Designing a minibinder against a response regulator receiver

The binder covers a mostly helical surface of a response regulator receiver from a Nitrospirota bacterium, where nonpolar side chains lie among charged ones.

Target sequence: MHEKILVIDDEPLVLLSIERALLKVGYEVVATSDMKNFLDAVASRKFDMIIMDLHMEGIRTNELAEEAKRHIPSVKFMTISGSVPAQDSRYFLQKPFKIDVLRERVREILDEPS

Starting binder, 73 residues: QNSLEIVVIFKDEDGIEFAMQLKKSKDGNNDTYTLSILIDNDKSDELYYKSFELNEDEYKIIKKFFKKLLKEQ

Predicted structure:
């Protein structure tokens, strides 16, 4: 399957690890650390899933997510963060993460009914 | 500055790629130091990806080494 995944994170090695992990198992991946490149991507392309860092300096992540949904109403989300979540969720991945867990949660979310 | 990151990426002669990140973060009055390593063997679906917390002395040694590597690139 060639689902298309957009990833935004301002930590270079986190971004690289997600990109490589998902490319190796057959996804199309667009990875960026730049808010402008993210917005351009959602405006011009269709993605099945967006992986978004919760806390990026100078970026209002909730507004980015809302803008993406306006362009791609069917898009699915996963949030990543260094913080411990108040509640365990398939839509949330804590950093640092294991590659197997990342792959598993991405597949589970993408397989959910719309 | 709340965080400072140095990234070094190289391949060995067998085509294995090493990407390493040295990070200093400020958390209130404390500094935290992290080394993250990604090892990518292009012949496998497997990736090695781990982060290690460092003390200040370890950070300083590794930072000096990273800066030398970056000057040589």
């Amino acid at each position: 399957m060639h689902e298309k995944i957009l990833v935004i994170d301002d930590e270079p090695l986190v971004l690289l690890s997600i990109e490589r992990a998902l490319l190796k198992v057959g996804y199309e991946v667009v990875a960026t650390s730049d808010m402008k490149n993210f917005l351009d991507a959602v405006a011009s392309r269709k993605f099945d899933m967006i992986i978004m860092d919760l806390h990026m300096e100078g970026i209002r992540t909730n507004e980015l997510a809302e803008e993406a949904k306006r362009h791609i109403p069917s898009v699915k989300f996963m949030t990543i963060s260094g913080s411990v979540p108040a509640q365990d969720s398939r839509y949330f991945l804590q950093k640092p993460f294991k590659i197997d867990v990342l792959r598993e949660r991405v597949r589970e979310i993408l397989d959910e009914p719309s | 500055q709340n965080s400072l990151e140095i990234v070094v990426i190289f391949k060995d002669e067998d085509g294995i790629e090493f990407a390493m990140q040295l990070k200093k973060s400020k958390d209130g009055n404390n500094d935290t130091y992290t080394l993250s390593i990604l090892i990518d063997n292009d012949k496998s679906d497997e990736l090695y990806y781990k982060s290690f917390e460092l003390n200040e002395d370890e950070y300083k040694i590794i930072k000096k080494f990273f800066k030398k590597l970056l000057k040589e690139q």

The binder's four strands face target residues P12, L13, L16, S17, A21, F97 and I99, bordered by E11, R20 and K24. All structures and binding effects here are predicted by computation, not measured. Each mutant is built on and compared with the incumbent, the best design so far. Mutated positions are the binder's, while labels such as L13 are the target's unless marked otherwise.

The first mutant changes M to L at position 20 and I to K at 37, both of which graze L13. The predicted loss is large, and no reliable binding pose emerges. Such marginal contacts do not explain it.

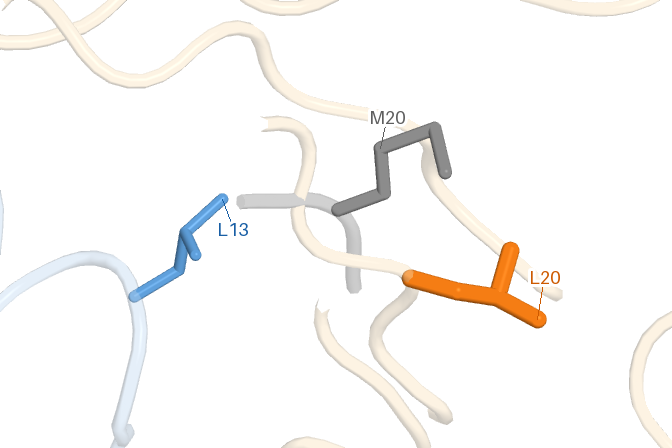
M to L at position 20 near L13, overlaid on the incumbent's pose, with the old side chain gray, the new one orange and the target blue. These views use one predicted model apiece and draw its polar contacts as dashes; a bond that most other predictions lack is treated as absent in the text.

Next come D to W at position 45, whose backbone hydrogen bond involves R103, and Y to Q at 49, which rests against S17, F97 and I99. Predicted binding is sharply reduced, leaving the placement uncertain. Removing the ring from a largely nonpolar patch is a plausible cause.

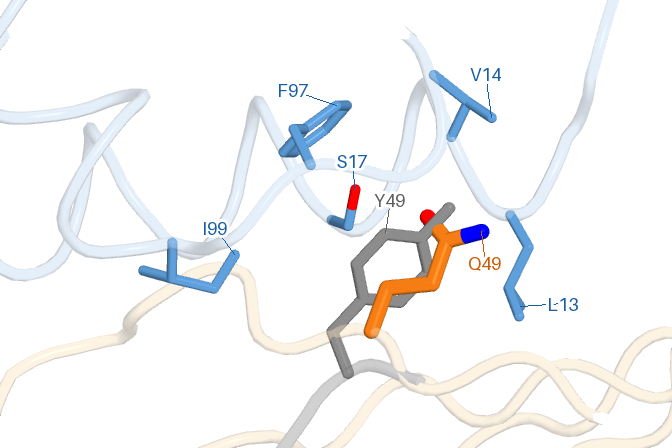
Y to Q at position 49, overlaid on the incumbent's pose, with S17, F97 and I99.

Another mutant combines Q to W at position 21, I to L at 9, S to E at 36 and S to E at 51. The glutamine lies against L13 and hydrogen bonds to its backbone; the others brush L16, L13 and P96, respectively. It underperforms badly in silico, with no dependable pose. Tryptophan may be unable to reproduce the glutamine's close polar fit.

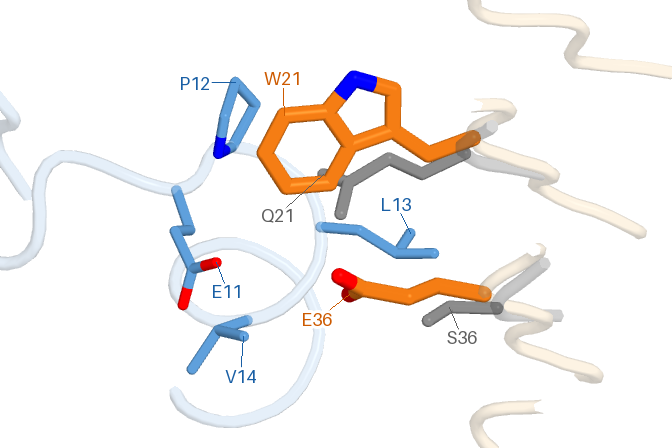
Q to W at position 21 and S to E at 36, with E11, P12 and L13.

L to M at position 47 and Y to K at 49 alter the residues covering S17, R20, A21, K24, F97 and I99. They come with I to L at 37 and D to L at 42, which skim L13 and K24. The set is predicted to be severely damaging, and no convincing complex forms. Placing a charge against F97 and I99 could be costly.

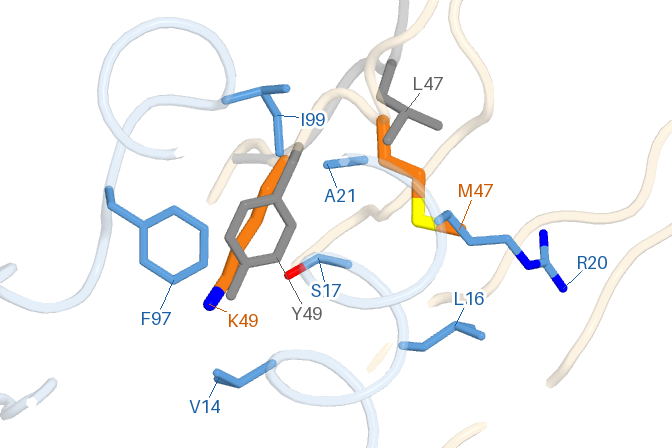
L to M at position 47 and Y to K at 49, overlaid on the incumbent's pose, with S17, A21, F97 and I99.

M to L at position 20, at the edge of L13, returns with N to D at 41, which has a backbone hydrogen bond to K24. K to V at 50 and K to E at 68 add sites without lasting contact. Predicted binding is reduced. Position 20 drifts from L13 and the hydrogen bond survives, so the contacts offer little explanation.

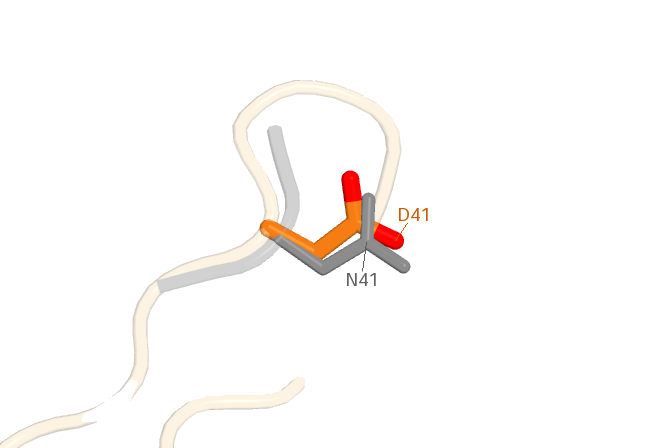
N to D at position 41, with no target residue close enough to show.

The following mutant makes L to F at position 47 and Y to F at 49, over the patch around I99, plus I to Y at 9, near L16, and Q to T at 21, against L13. A large predicted loss follows, without a trustworthy pose. Threonine may be too short to reach the L13 backbone, or phenylalanine too bulky at 47.

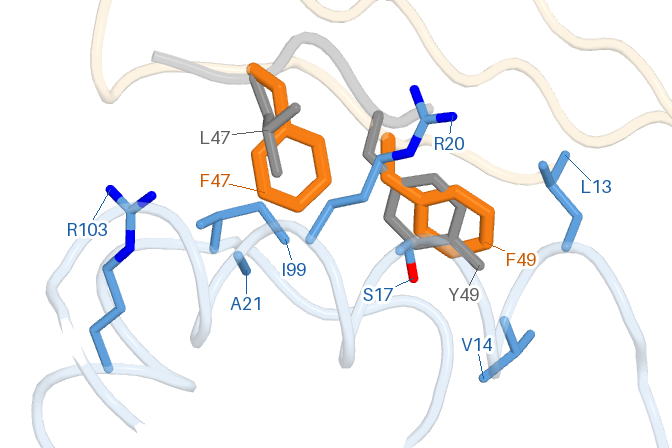
L to F at position 47 and Y to F at 49, with S17, R20, A21 and I99.

L to R at position 47, against R20, A21, K24 and I99, is joined by E to R at 5, near E11; D to V at 45, linked through the backbone to R103; and E to D at 46, grazing K24. Together they are predicted to diminish binding greatly, and the pose is unresolved. Arginine at 47 would probably be repelled by R20 and K24.

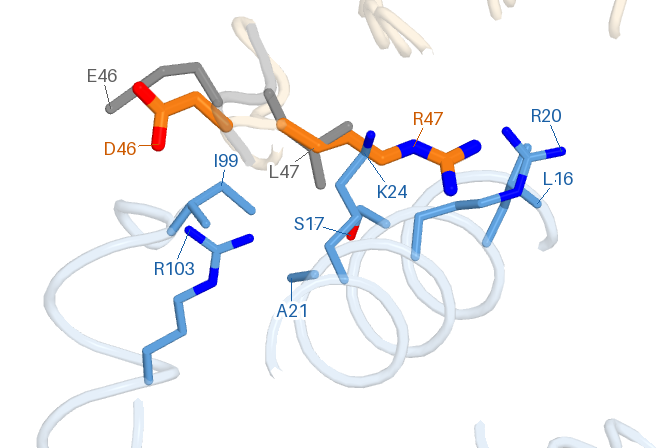
L to R at position 47 and E to D at 46, overlaid on the incumbent's pose, with R20, K24 and I99.

E to S at position 17 replaces a salt-bridge partner of R20, while I to L at 9 alters a light contact with L16. The mutant underperforms in silico. Serine hardly reaches R20 and leucine leaves L16, with the missing charge pair the likelier cause.

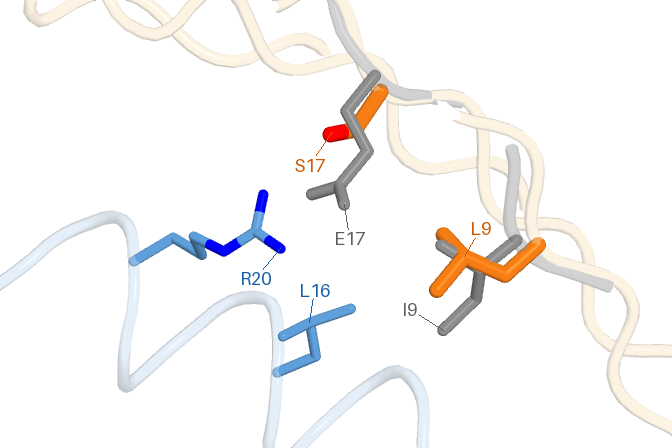
E to S at position 17 and I to L at 9, with L16 and R20.

V to F at position 7, which sits on P12, is paired with S to T at 3, which has no persistent contact. Predicted binding is essentially unchanged. The ring covers both P12 and L13, and the binder's Q21 gains a hydrogen bond to E11, but the added contacts bring no clear benefit here. The starting design remains the incumbent.

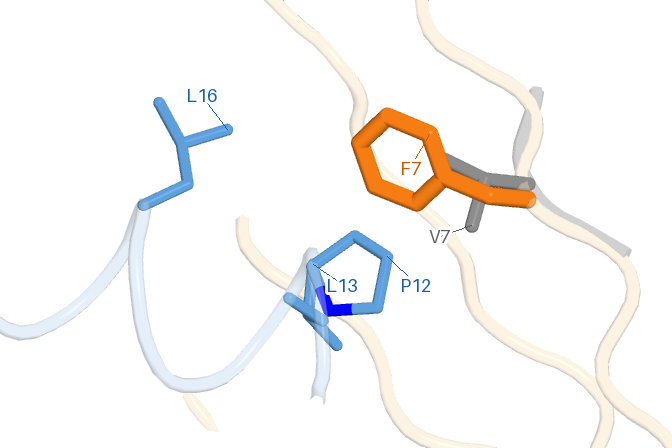
V to F at position 7, with P12, L13 and L16.

I to E at position 9, beside L16, accompanies N to D at 41, with its backbone bond to K24, and two mutations away from the target, N to K at 30 and N to S at 55. The result is a predicted loss. Contacts at these sites stay the same and do not account for it.

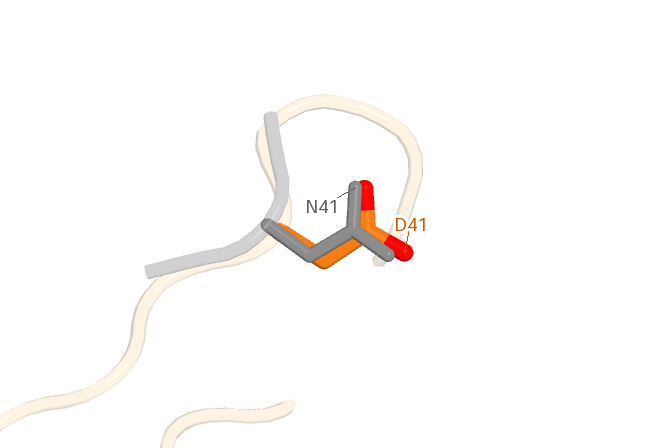
N to D at position 41, without any target residue in drawing range.

V to F at position 7, on P12, now appears with Q to W at 21 and I to F at 37, both touching L13, and D to Q at 40, which forms salt bridges with R20 and K24. Predicted binding falls steeply, and no pose is credible. Since phenylalanine at 7 was tolerated earlier, suspicion falls on the others, particularly the lost glutamine and acid.

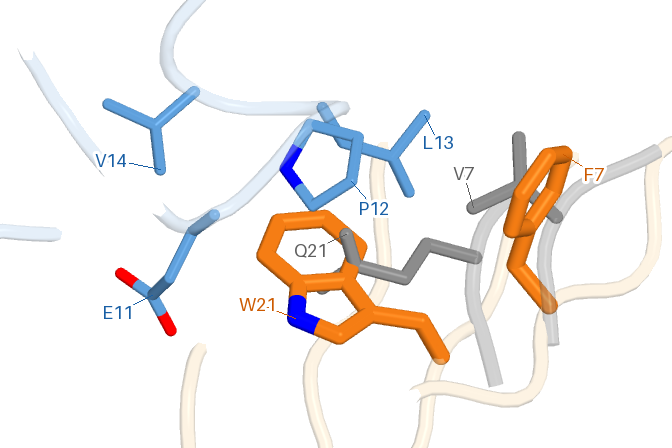
Q to W at position 21 and V to F at 7, with E11, P12 and L13.

E to D at position 17 and Q to N at 21 shorten the partners of R20 and L13, alongside D to E at 42 and E to M at 46, both on the fringe of K24. This mutant underperforms heavily in silico and finds no settled pose. Reach may matter as much as polarity, since the shortened residues keep their functional groups.

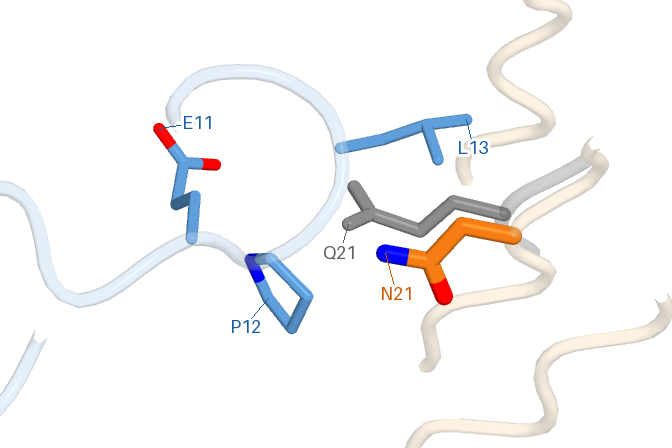
Q to N at position 21, with E11, P12 and L13.

E to I at position 5 replaces an acid close to E11, and S to T at 44 alters a loop residue with a backbone hydrogen bond to K24. The pair is predicted to boost binding greatly and is carried forward in a new incumbent. Isoleucine nestles against P12, while position 44 loses its contact. The binder's Q21 hydrogen bonds to E11, and its D42 and D45 form salt bridges with K24, as the backbone bonds at 41 and 45 disappear. Exchanging charge repulsion for nonpolar packing probably helps, although neither mutation is tested alone.

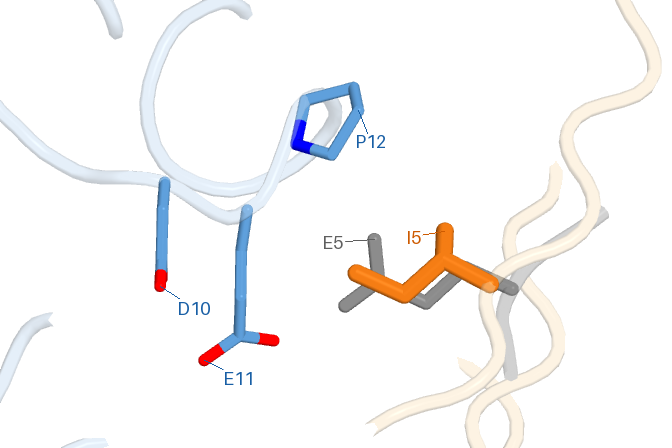
E to I at position 5, with D10, E11 and P12.

On this background, V to F at position 7, on P12, is combined with S to A at 51, on P96, and with N to D at 41 and K to T at 50, neither in steady contact. Predicted binding is improved, and all four mutations pass into the incumbent. Phenylalanine spans P12 and L13, alanine stays on P96, and threonine grazes it. The binder's Y49 extends to L13 and P96, and its Q21 closes against E11. Broader packing may explain the gain, but no single mutation can be credited.

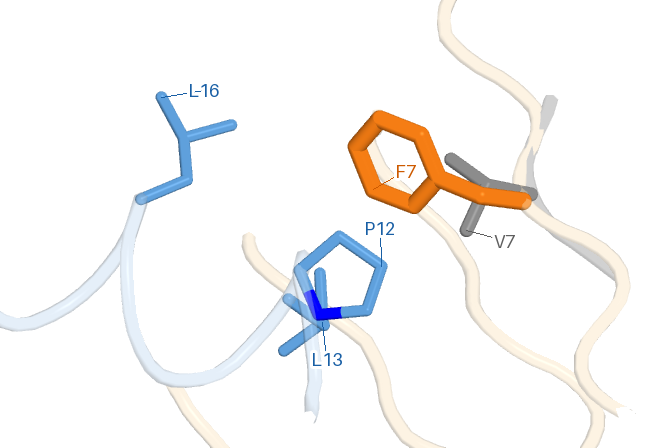
V to F at position 7, beside P12, L13 and L16.

S to T at position 3, just touching E57, comes with I to E at 9, skimming L16 and R20. Both are predicted to be tolerated, without displacing the incumbent. Threonine hydrogen bonds to E57 and glutamate forms a salt bridge with R20. Such peripheral bonds may only repay the cost of shedding water.

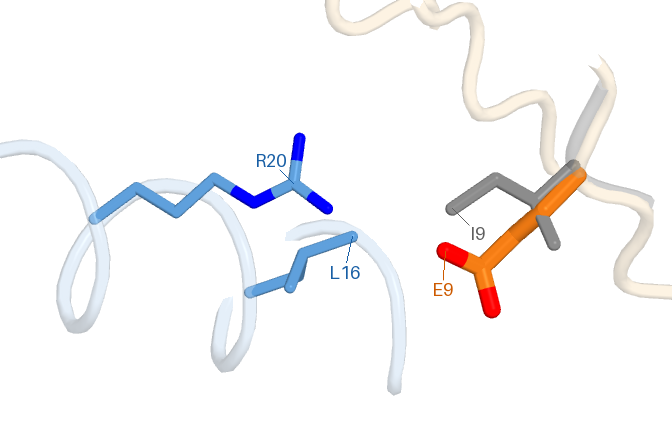
I to E at position 9, with L16 and R20.

S to T at position 3 is next paired with I to K at 37; the old residues brush E57 and L13, respectively. Predicted binding is about the same. Both contacts remain faint, suggesting that neither side chain contributes much on this background.

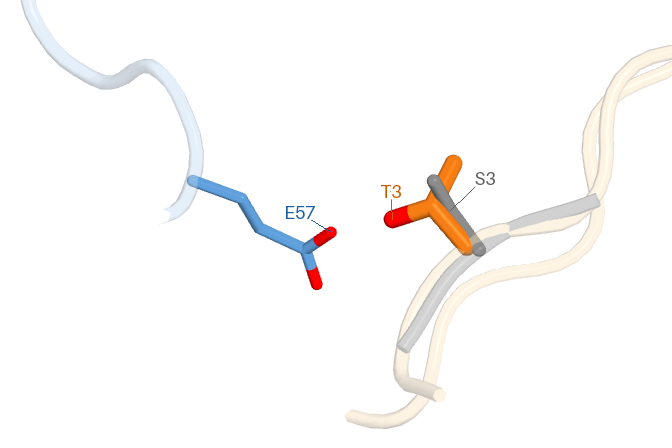
S to T at position 3, with E57.

N to K at position 2, which lies against E57 with a backbone hydrogen bond, accompanies E to K at 13, off the interface. There is no clear predicted gain or loss. Lysine at 2 scarcely meets E57, but the binder's S3 picks up a hydrogen bond to it, perhaps compensating.

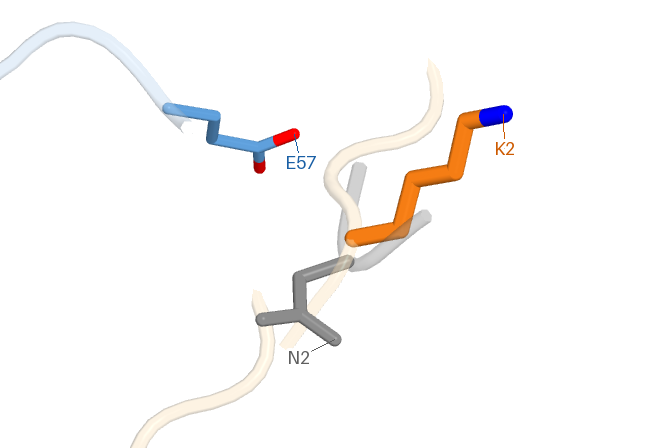
N to K at position 2, with E57.

L to Y at position 38 and A to W at 51 enlarge residues resting on L13, L16 and S17, and on P96. With them come N to R at 2, against E57, and D to Q at 45, a salt-bridge partner of K24. The combination is predicted to be highly damaging. Tyrosine adds R20, tryptophan adds F97, and arginine pairs with E57, but 45 keeps only a hydrogen bond to K24 and the binder's Q21 loses its packing against E11. The large rings may lever the binder out of its fit.

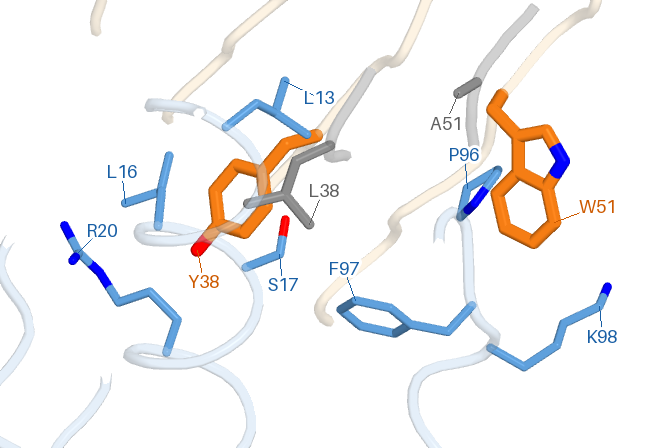
L to Y at position 38 and A to W at 51, with L13, L16, R20, P96 and F97.

The best design overall carries E to I at position 5, V to F at 7, N to D at 41, S to T at 44, K to T at 50 and S to A at 51. It far outperforms the start in silico, with a confidently predicted interface.

Final binder: QNSLIIFVIFKDEDGIEFAMQLKKSKDGNNDTYTLSILIDDDKTDELYYTAFELNEDEYKIIKKFFKKLLKEQ

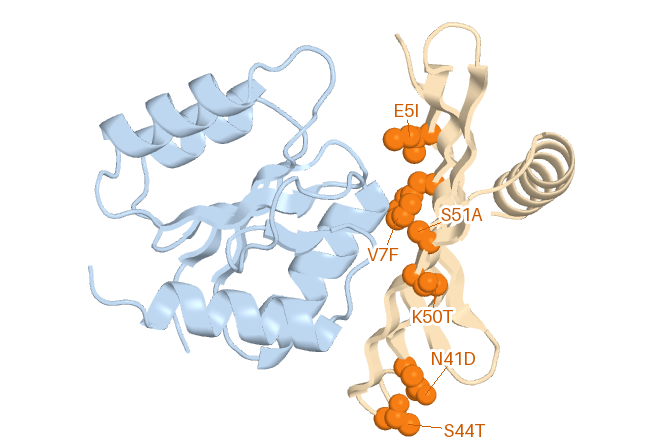
The final complex, with the target pale blue, the binder pale orange and the mutated side chains as orange spheres.

The predictions favor a closely fitted nonpolar center with acids along its basic edge. On the binder, that means isoleucine at 5 and phenylalanine at 7 over P12 and L13, leucine at 38 against L13, L16 and S17, leucine at 47 against A21 and I99, tyrosine at 49 across P96, F97 and I99, and a small residue at 51. Glutamine at 21 suits E11 and the L13 backbone, while acids at 17, 40 and 45 complement R20 and K24.

The predictions argue against an acid at 5, replacing the glutamine at 21, charges at 47 or 49, large rings at 38 or 51, and removing the acids facing R20 and K24. Each of these inferences rests on combined mutations. Extra polar bonds at the rim bring no clear predicted benefit.